# Side-chain swaps in a nanobody against a bacterial DUF4926 domain-containing protein

Target: MLQVGTLIRVIYPEYAVGIYGELQAEEKSGRWIVKLLKNPLEDEDDNEPLLLSLEESDFEVASTAEE

Starting nanobody (numbered sequentially, with no antibody scheme): EVQLVESGGGLVQPGGSLRLSCAASGFTINKKTVIHWVRRAPGKGEELVARISLFDGKTYYADSVKGRFTISADISKNTAYLQMNSLRVEDTAVYYCARSNIIGITGGNLDLINHWGQGTLVTVSS

A model of the two together, with the target as the first chain:
């Protein structure tokens, strides 16, 4: 069951595939705000985490996170 | 400190044009930045007017302003803009510039906004 705090691994989009994240909020039914544990964008150098709005089909529940 | 400062508001006649500016400081407008323009008319709630996602350049407009308003950003000036043409009395409102850093956001959920500017008043009146 998906809920705030669920650990996930990104399946799509390609630039973030394989990155682990944590569900932060449901934006609307079937769509979640995900906080990535790593920032895949090479030109970003601030302290803010990268947040994505993803469909449930764009990620999978993860059993463990690796950094 | 992250700040957004709006300017360019004022009194304009129906049919006129205004350009609002939103100067960012304390952060750099970049590919993870989403800029929103939100307005609050007297006696009404907040309405998302326009949004631009810098990741892919996608824009969204409220139906009430489509074809009349254009959102843009100039990264070299760290500034976003709202060009408002063919203004109507019902466009009278305080206009706020706002930031979120959520790539792919699709809704008008204002609770997802990280930072708000202080607002600039636009009055459209004869």
């Amino acid at each position: 069951m998906l809920q705030v705090g669920t650990l996930i691994r990104v399946i799509y989009p390609e630039y973030a595939v394989g990155i682990y994240g944590e569900l932060q909020a449901e934006e609307k039914s079937g769509r979640w705000i995900v906080k990535l544990l790593k920032n895949p964008l090479e030109d970003e150098d601030d302290n803010e985490p990268l947040l994505l709005s993803l469909e449930e089909s764009d990620f999978e529940v993860a059993s463990t996170a690796e950094e | 400190e992250v700040q957004l400062v709006e300017s360019g508001g004022g009194l304009v006649q129906p049919g006129g044009s205004l350009r609002l500016s939103c100067a960012a400081s304390g952060f750099t407008i970049n590919k993870k930045t989403v800029i929103h323009w939100v307005r609050r008319a007297p006696g009404k709630g907040e309405e998302l007017v326009a949004r631009i996602s810098l990741f892919d350049g996608k824009t969204y407009y409220a139906d009430s302003v489509k074809g009349r308003f254009t959102i843009s950003a100039d990264i070299s000036k760290n500034t976003a803009y709202l060009q408002m043409n063919s203004l109507r009395v019902e466009d009278t409102a305080v206009y706020y510039c706002a930031r979120s850093n959520i790539i792919g956001i699709t809704g008008g959920n204002l609770d997802l906004i990280n930072h708000w500017g202080q607002g600039t008043l636009v009055t459209v009146s004869s």

All structures here were modeled, and the binding outcomes were predicted from them rather than measured.

## Trial 1: K31→R, N101→L, I103→P

Predicted affinity decreased, and the variant could not be placed reliably. The binder's I103, in CDR3, had packed against target L50 and L52 and paired its backbone with L51 and S53. Proline lacks an amide hydrogen, so it plausibly broke that strand pairing, although the swap was not isolated.

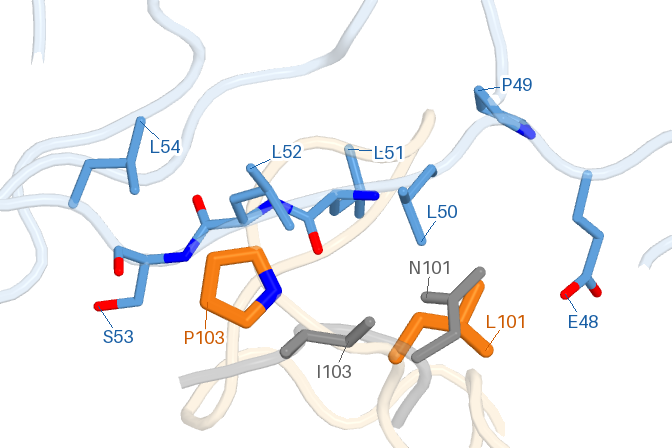
I103→P and N101→L laid onto the earlier pose beside target E48 to L54, with old side chains gray, new ones orange and target residues blue. The close-ups each come from a single predicted structure, whose polar contacts are dashed; the text counts only contacts that most of the models share.

## Trial 2: N30→S, F55→I, T106→I

The calculation disfavored this set and produced no dependable complex. Originally, binder N30 had rested on target E44, F55 had covered target Y15 and L41, and T106 had hydrogen-bonded to target E27. With all three binding loops altered, the cause stayed unclear.

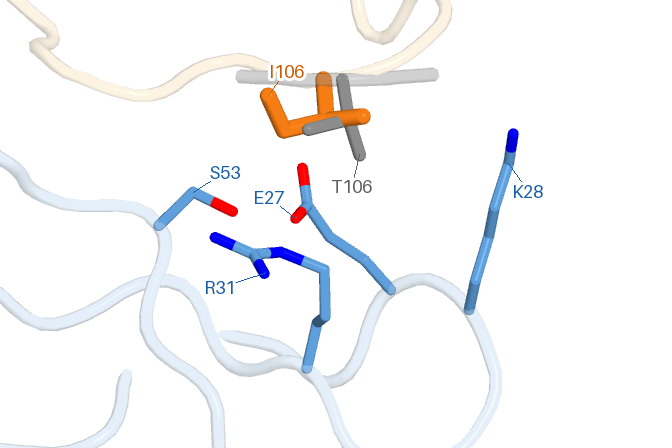
T106→I beside target E27, K28, R31 and S53.

## Trial 3: K31→S, N101→S, I102→L

These swaps lowered predicted affinity and left the pose uncertain. Binder K31 and N101 had only grazed the target, whereas I102 had nestled against target I33, L51, L52 and S53. Leucine is similarly hydrophobic but branches farther from the backbone, so shape may have mattered.

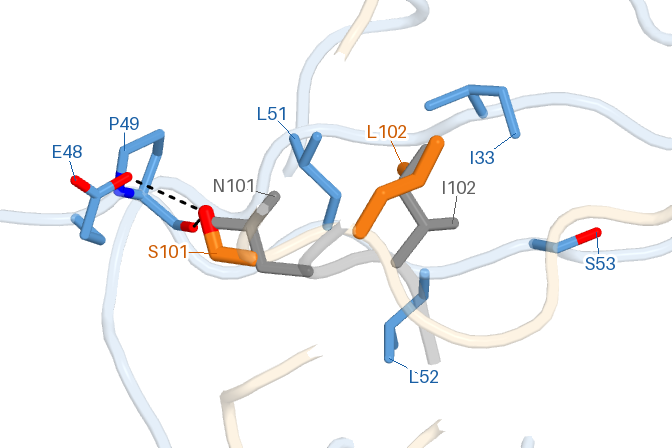
I102→L and N101→S near target I33, E48 and L51 to S53.

## Trial 4: T106→Y, G107→K

The pair was disfavored, so the starting sequence remained the working design. Both CDR3 residues had made backbone hydrogen bonds to target E27. Adding bulk and losing glycine's flexibility might have distorted that stretch, but no trustworthy pose emerged to confirm it.

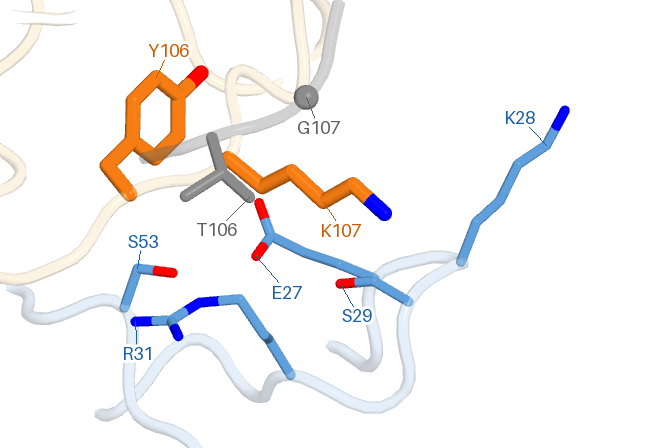
T106→Y and G107→K near target E27, K28 and R31.

## Trial 5: K31→R, I105→L

Predicted affinity increased, and both swaps entered the working design. In CDR1, K31 had only brushed target E44, while arginine formed salt bridges with target D43 and E44. Its broad guanidinium group suits neighboring carboxylates. Binder position 105 stayed in light contact, making the bridges a plausible explanation, though neither swap was tested alone.

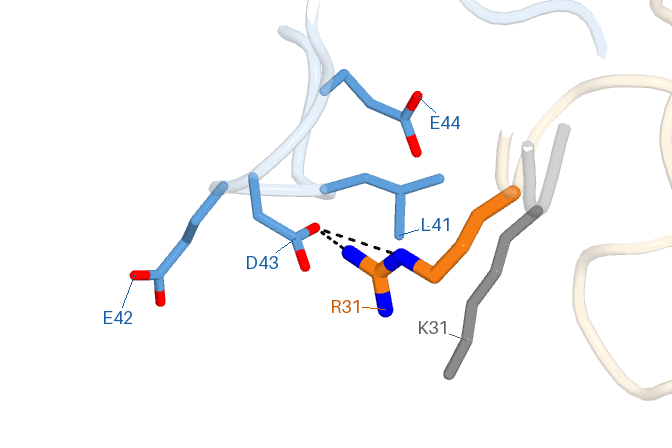
K31→R beside target L41 to E44.

## Trial 6: S53→D, F55→I, L112→Y

The calculation favored this trio, and it was carried forward. Binder L112 had been touching target I33, and the larger tyrosine reached E27 as well. In CDR2, I55 kept phenylalanine's contacts with target Y15 and L41, while binder position 53 made no lasting contact before or after.

Binder T106 meanwhile lost its hydrogen bonds to target E27 and K28, suggesting that they were dispensable here. F55→I had also been part of disfavored trial 2, a reminder that a group's result need not apply to each member.

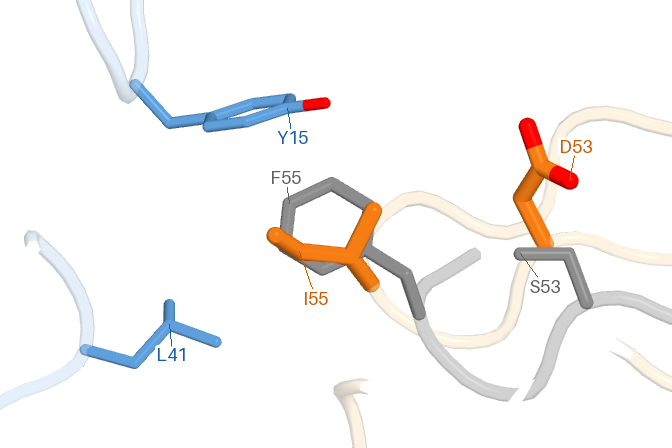
F55→I and S53→D on the binder, with target Y15 and L41.

## Trial 7: I103→N, G104→N, T106→R

Predicted affinity rose, making this the working design. Binder N103 gave up isoleucine's packing on target L50 and L52 but preserved the backbone pairing with L51 and S53. N104 kept glycine's backbone bond to target R31, and added contact with target P13 and a hydrogen bond to the backbone of target S53.

R106 still lay against target R31, now bringing two positive charges together. Elsewhere, binder I55 reached target L50, D56 met target Y15, and K58 hydrogen-bonded to target Y12. Together, the new contacts may have outweighed any repulsion.

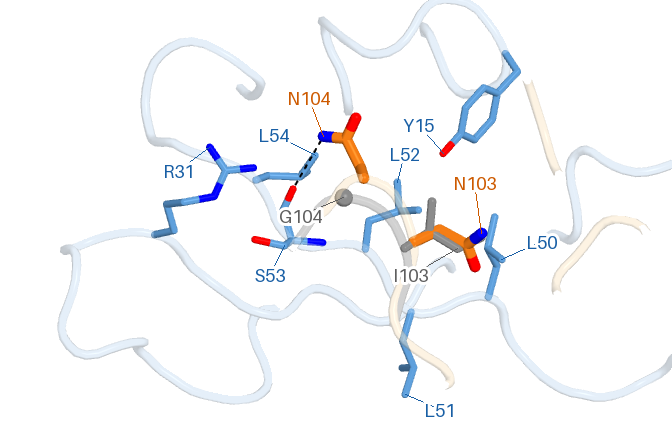
I103→N and G104→N near target Y15, R31 and L50 to L54.

## Trial 8: I55→H, N101→Y, N104→Y

Predicted affinity fell sharply, and no convincing complex formed. Histidine put a polar ring where binder I55 had met target Y15, L41 and L50. Tyrosine at 104 removed the compact amide that had bonded to target S53. Either could have hurt, as could extra bulk at the lightly engaged position 101.

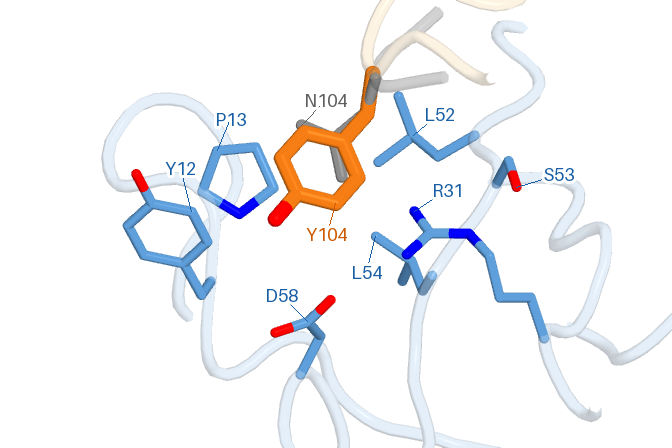
N104→Y among target Y12, P13, R31, S53 and D58.

## Trial 9: I102→L, N104→D, R106→N

This combination was strongly disfavored, with no reliable pose. Removing the positive charge beside target R31 did not rescue it. Leucine may have fitted poorly against target I33 and L51 to S53, and aspartate's side chain, unlike asparagine's, cannot donate a hydrogen bond to the target backbone.

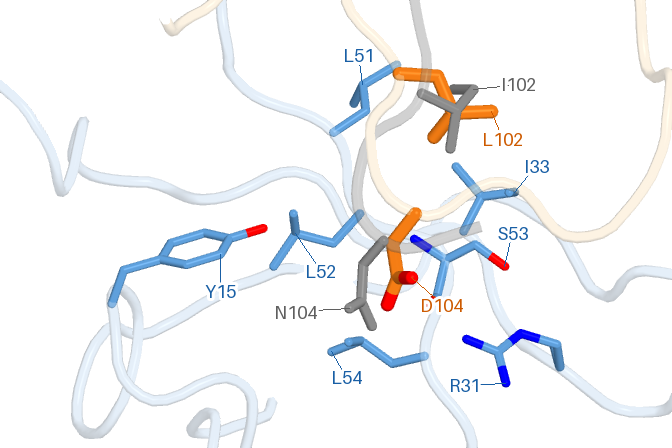
I102→L and N104→D near target R31, I33 and L51 to L54.

## Trial 10: R31→F, I55→M, R106→S

Predicted affinity was essentially unchanged, and the working design stayed. By now binder R31 was leaning on target L41 instead of forming its earlier salt bridges, and phenylalanine did likewise. Methionine preserved the hydrophobic contacts with target Y15, L41 and L50. Serine touched target R31 without repulsion, while binder K58 lost its bond to target Y12.

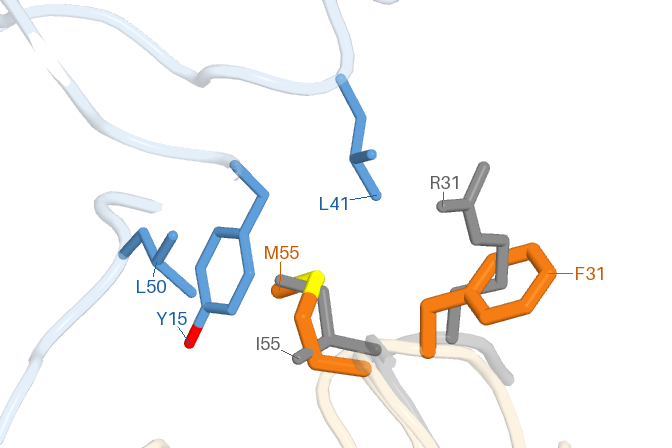
I55→M and R31→F on the binder, beside target Y15, L41 and L50.

## Trial 11: I55→K, R106→Q

A large decrease in predicted affinity followed. Binder K55 still touched target Y15 and L41 but lost L50, and binder Y112 lost a hydrogen bond to target E27. Glutamine kept the contact with target R31, as serine had, so a charge in the hydrophobic patch seemed the likelier problem.

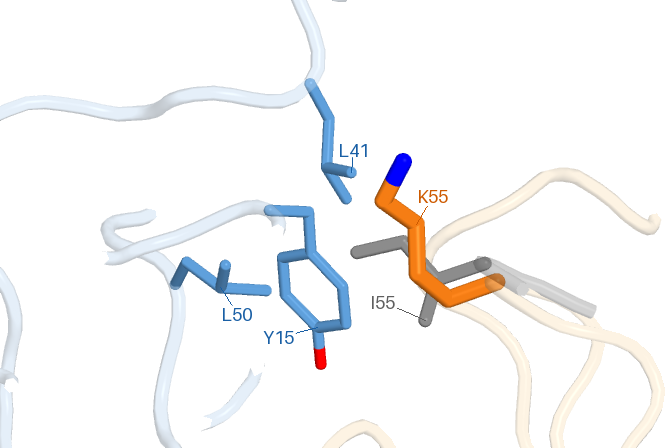
I55→K beside target Y15, L41 and L50.

## Trial 12: I55→T, D56→I, N104→D

The calculation strongly disfavored these swaps and could not settle on a pose. Threonine offered less hydrophobic surface to target Y15, L41 and L50, while aspartate removed the side-chain donor facing target S53. Binder D56 had also rested on target Y15, so all three swaps remained suspects.

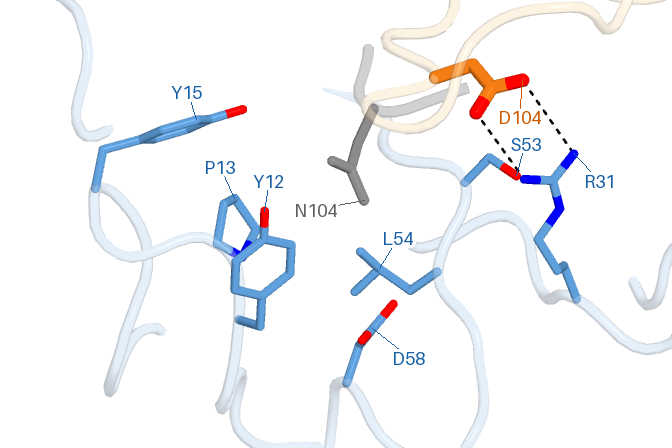
N104→D near target P13, R31, S53 and D58.

## Trial 13: I55→W, D56→G, L105→W

Predicted affinity dropped steeply. Binder W55 spread beyond the old patch onto target A16, I19, L36 and P40, and W105 engaged target P13, Y15, L52 and L54, while G56 scarcely reached target Y15.

However, the pose shifted. CDR1 gained contacts with target E44, but binder N104 lost its hold on target P13, R31 and S53. The bulky rings may have gained surface at the expense of a well-aligned CDR3.

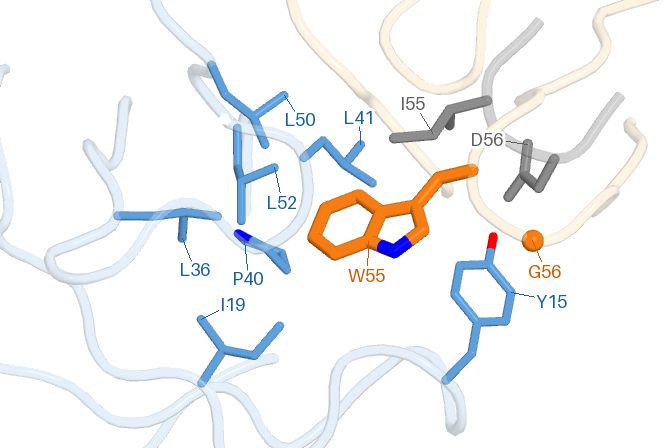
I55→W and D56→G near target Y15, I19, L36, P40, L41 and L50.

## Trial 14: K32→A, I55→L, Y112→K

The set was heavily disfavored, and its placement was unresolved. Binder K32 had formed a salt bridge with target D46 and bonded to the backbone of E48, which alanine's side chain cannot do. Lysine replaced the ring lying on target E27 and I33, and leucine reshaped position 55. Their effects could not be separated.

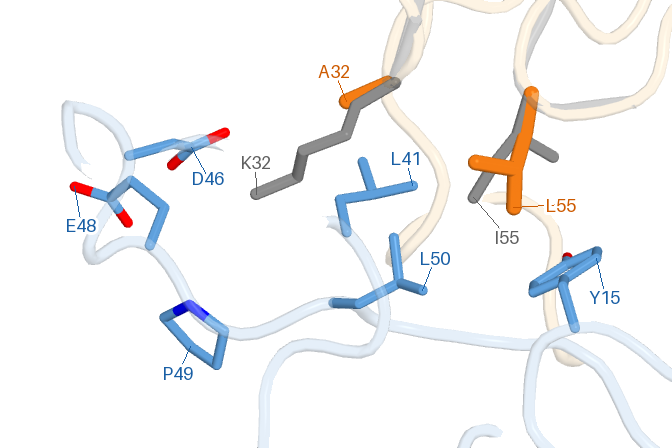
K32→A and I55→L laid onto the earlier pose near target Y15, L41, D46, E48 and L50.

## Trial 15: R31→H, D56→E

The calculation was about neutral, and neither swap was kept. Histidine only skimmed target L41 and D43, where arginine had packed against L41, and glutamate preserved the contact with target Y15. Binder position 31 apparently contributed little by this stage.

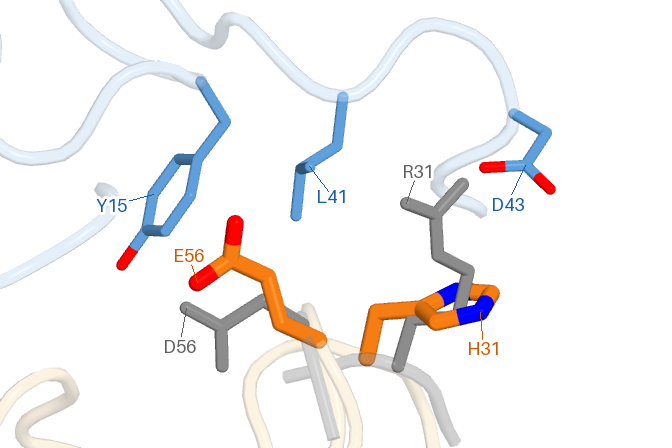
R31→H and D56→E on the binder, near target Y15, L41 and D43.

## Trial 16: K32→S, R106→S

Predicted affinity held roughly level, leaving the working design in place. Binder S32 lost lysine's bonds to target D46 and E48, I55 lost target L50, and K58 lost target Y12. Relief of the repulsion between binder 106 and target R31 may have compensated, or those contacts may have been worth little.

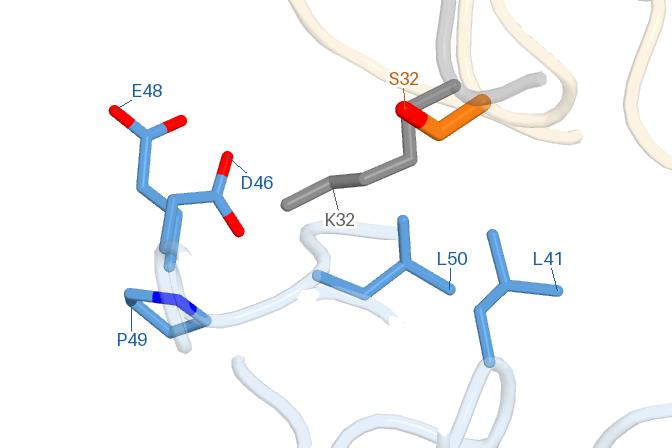
K32→S beside target L41, D46, E48 and L50.

## Trial 17: N101→R, R106→H

Predicted affinity increased, and the pair joined the working design. Binder N101 had hardly touched target L51, whereas the long, positive arginine made salt bridges with target D46 and E48. Histidine, usually uncharged, kept the packing against target R31 without the like-charge pairing. Binder N30 and K32 also gained hydrogen bonds to target D46. Both swaps plausibly improved the charge match, so neither earned sole credit.

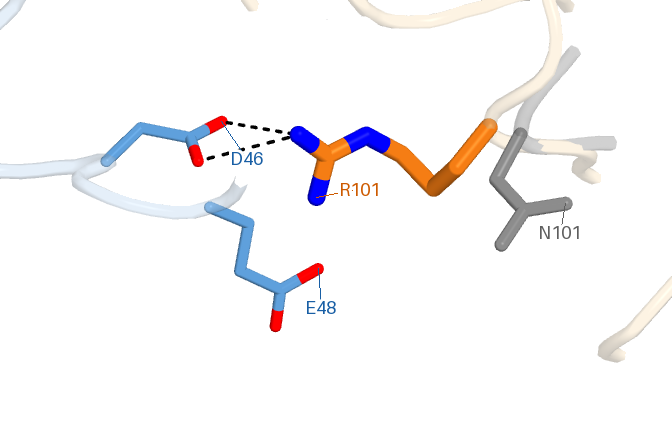
N101→R beside target D46 and E48.

## Trial 18: D56→I, I102→Y

These swaps were strongly disfavored and yielded no credible pose. Binder I102 had fitted against target I33, L51 and L52, where tyrosine may have been too large. Replacing D56, which had lain against target Y15, could also have contributed.

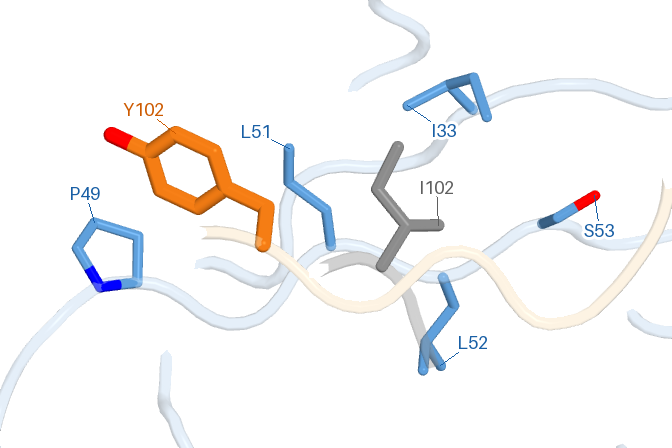
I102→Y near target I33, P49 and L51 to S53.

## Trial 19: N30→D, I102→M, N104→Y

Predicted affinity decreased greatly, with no well-defined complex. Aspartate put a negative charge where binder N30 had bonded to acidic target D46. Methionine changed the shape facing target I33, and tyrosine removed the amide bonded to target S53. Any of these could have been responsible.

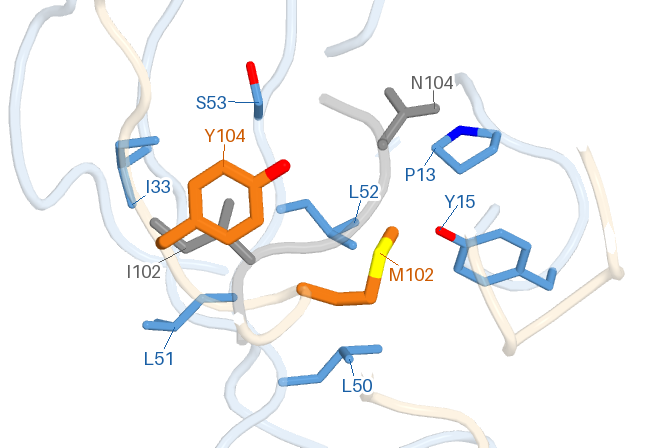
N104→Y and I102→M laid onto the earlier pose near target P13, Y15, I33 and L50 to S53.

## The resulting design and what the target wants

The best design came from trial 17, with far higher predicted affinity than the start and a confidently modeled interface. It carried K31→R, S53→D, F55→I, N101→R, I103→N, G104→N, I105→L, T106→H and L112→Y.

Final nanobody: EVQLVESGGGLVQPGGSLRLSCAASGFTINRKTVIHWVRRAPGKGEELVARIDLIDGKTYYADSVKGRFTISADISKNTAYLQMNSLRVEDTAVYYCARSRINNLHGGNLDYINHWGQGTLVTVSS

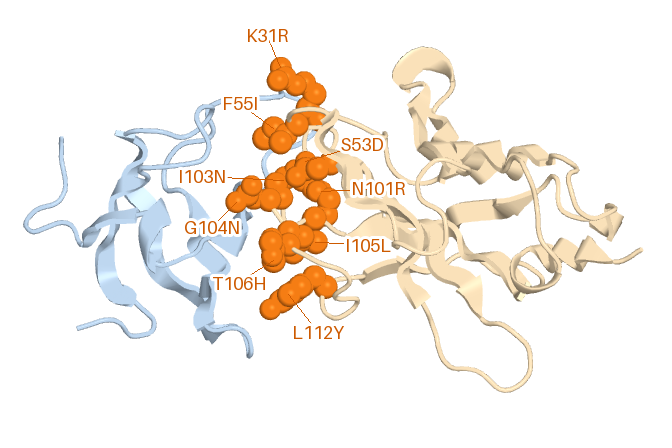
The final complex, with the target pale blue, the binder pale orange and side chains that differ from the start as orange spheres.

Because swaps always came in groups, preferences at single positions remained inferences. The predictions favored a CDR3 whose backbone at 103 paired with target L51 and S53, flanked by isoleucine at 102 for hydrophobic fit and asparagine at 104 as a compact hydrogen-bond donor.

Around that core, they favored arginine at 101 facing target D46 and E48, histidine at 106 against target R31, and tyrosine at 112 over target E27 and I33. Position 55 suited a medium-sized hydrophobic residue, isoleucine or methionine, on target Y15, L41 and L50. Binder positions 31 and 32 were more forgiving.

The calculation disfavored sets containing proline at 103, any tested replacement of I102, aspartate or tyrosine at 104, or a polar or charged residue at 55. It also disfavored the variant with tryptophans at 55 and 105, which touched more of the target but lost the contacts of N104.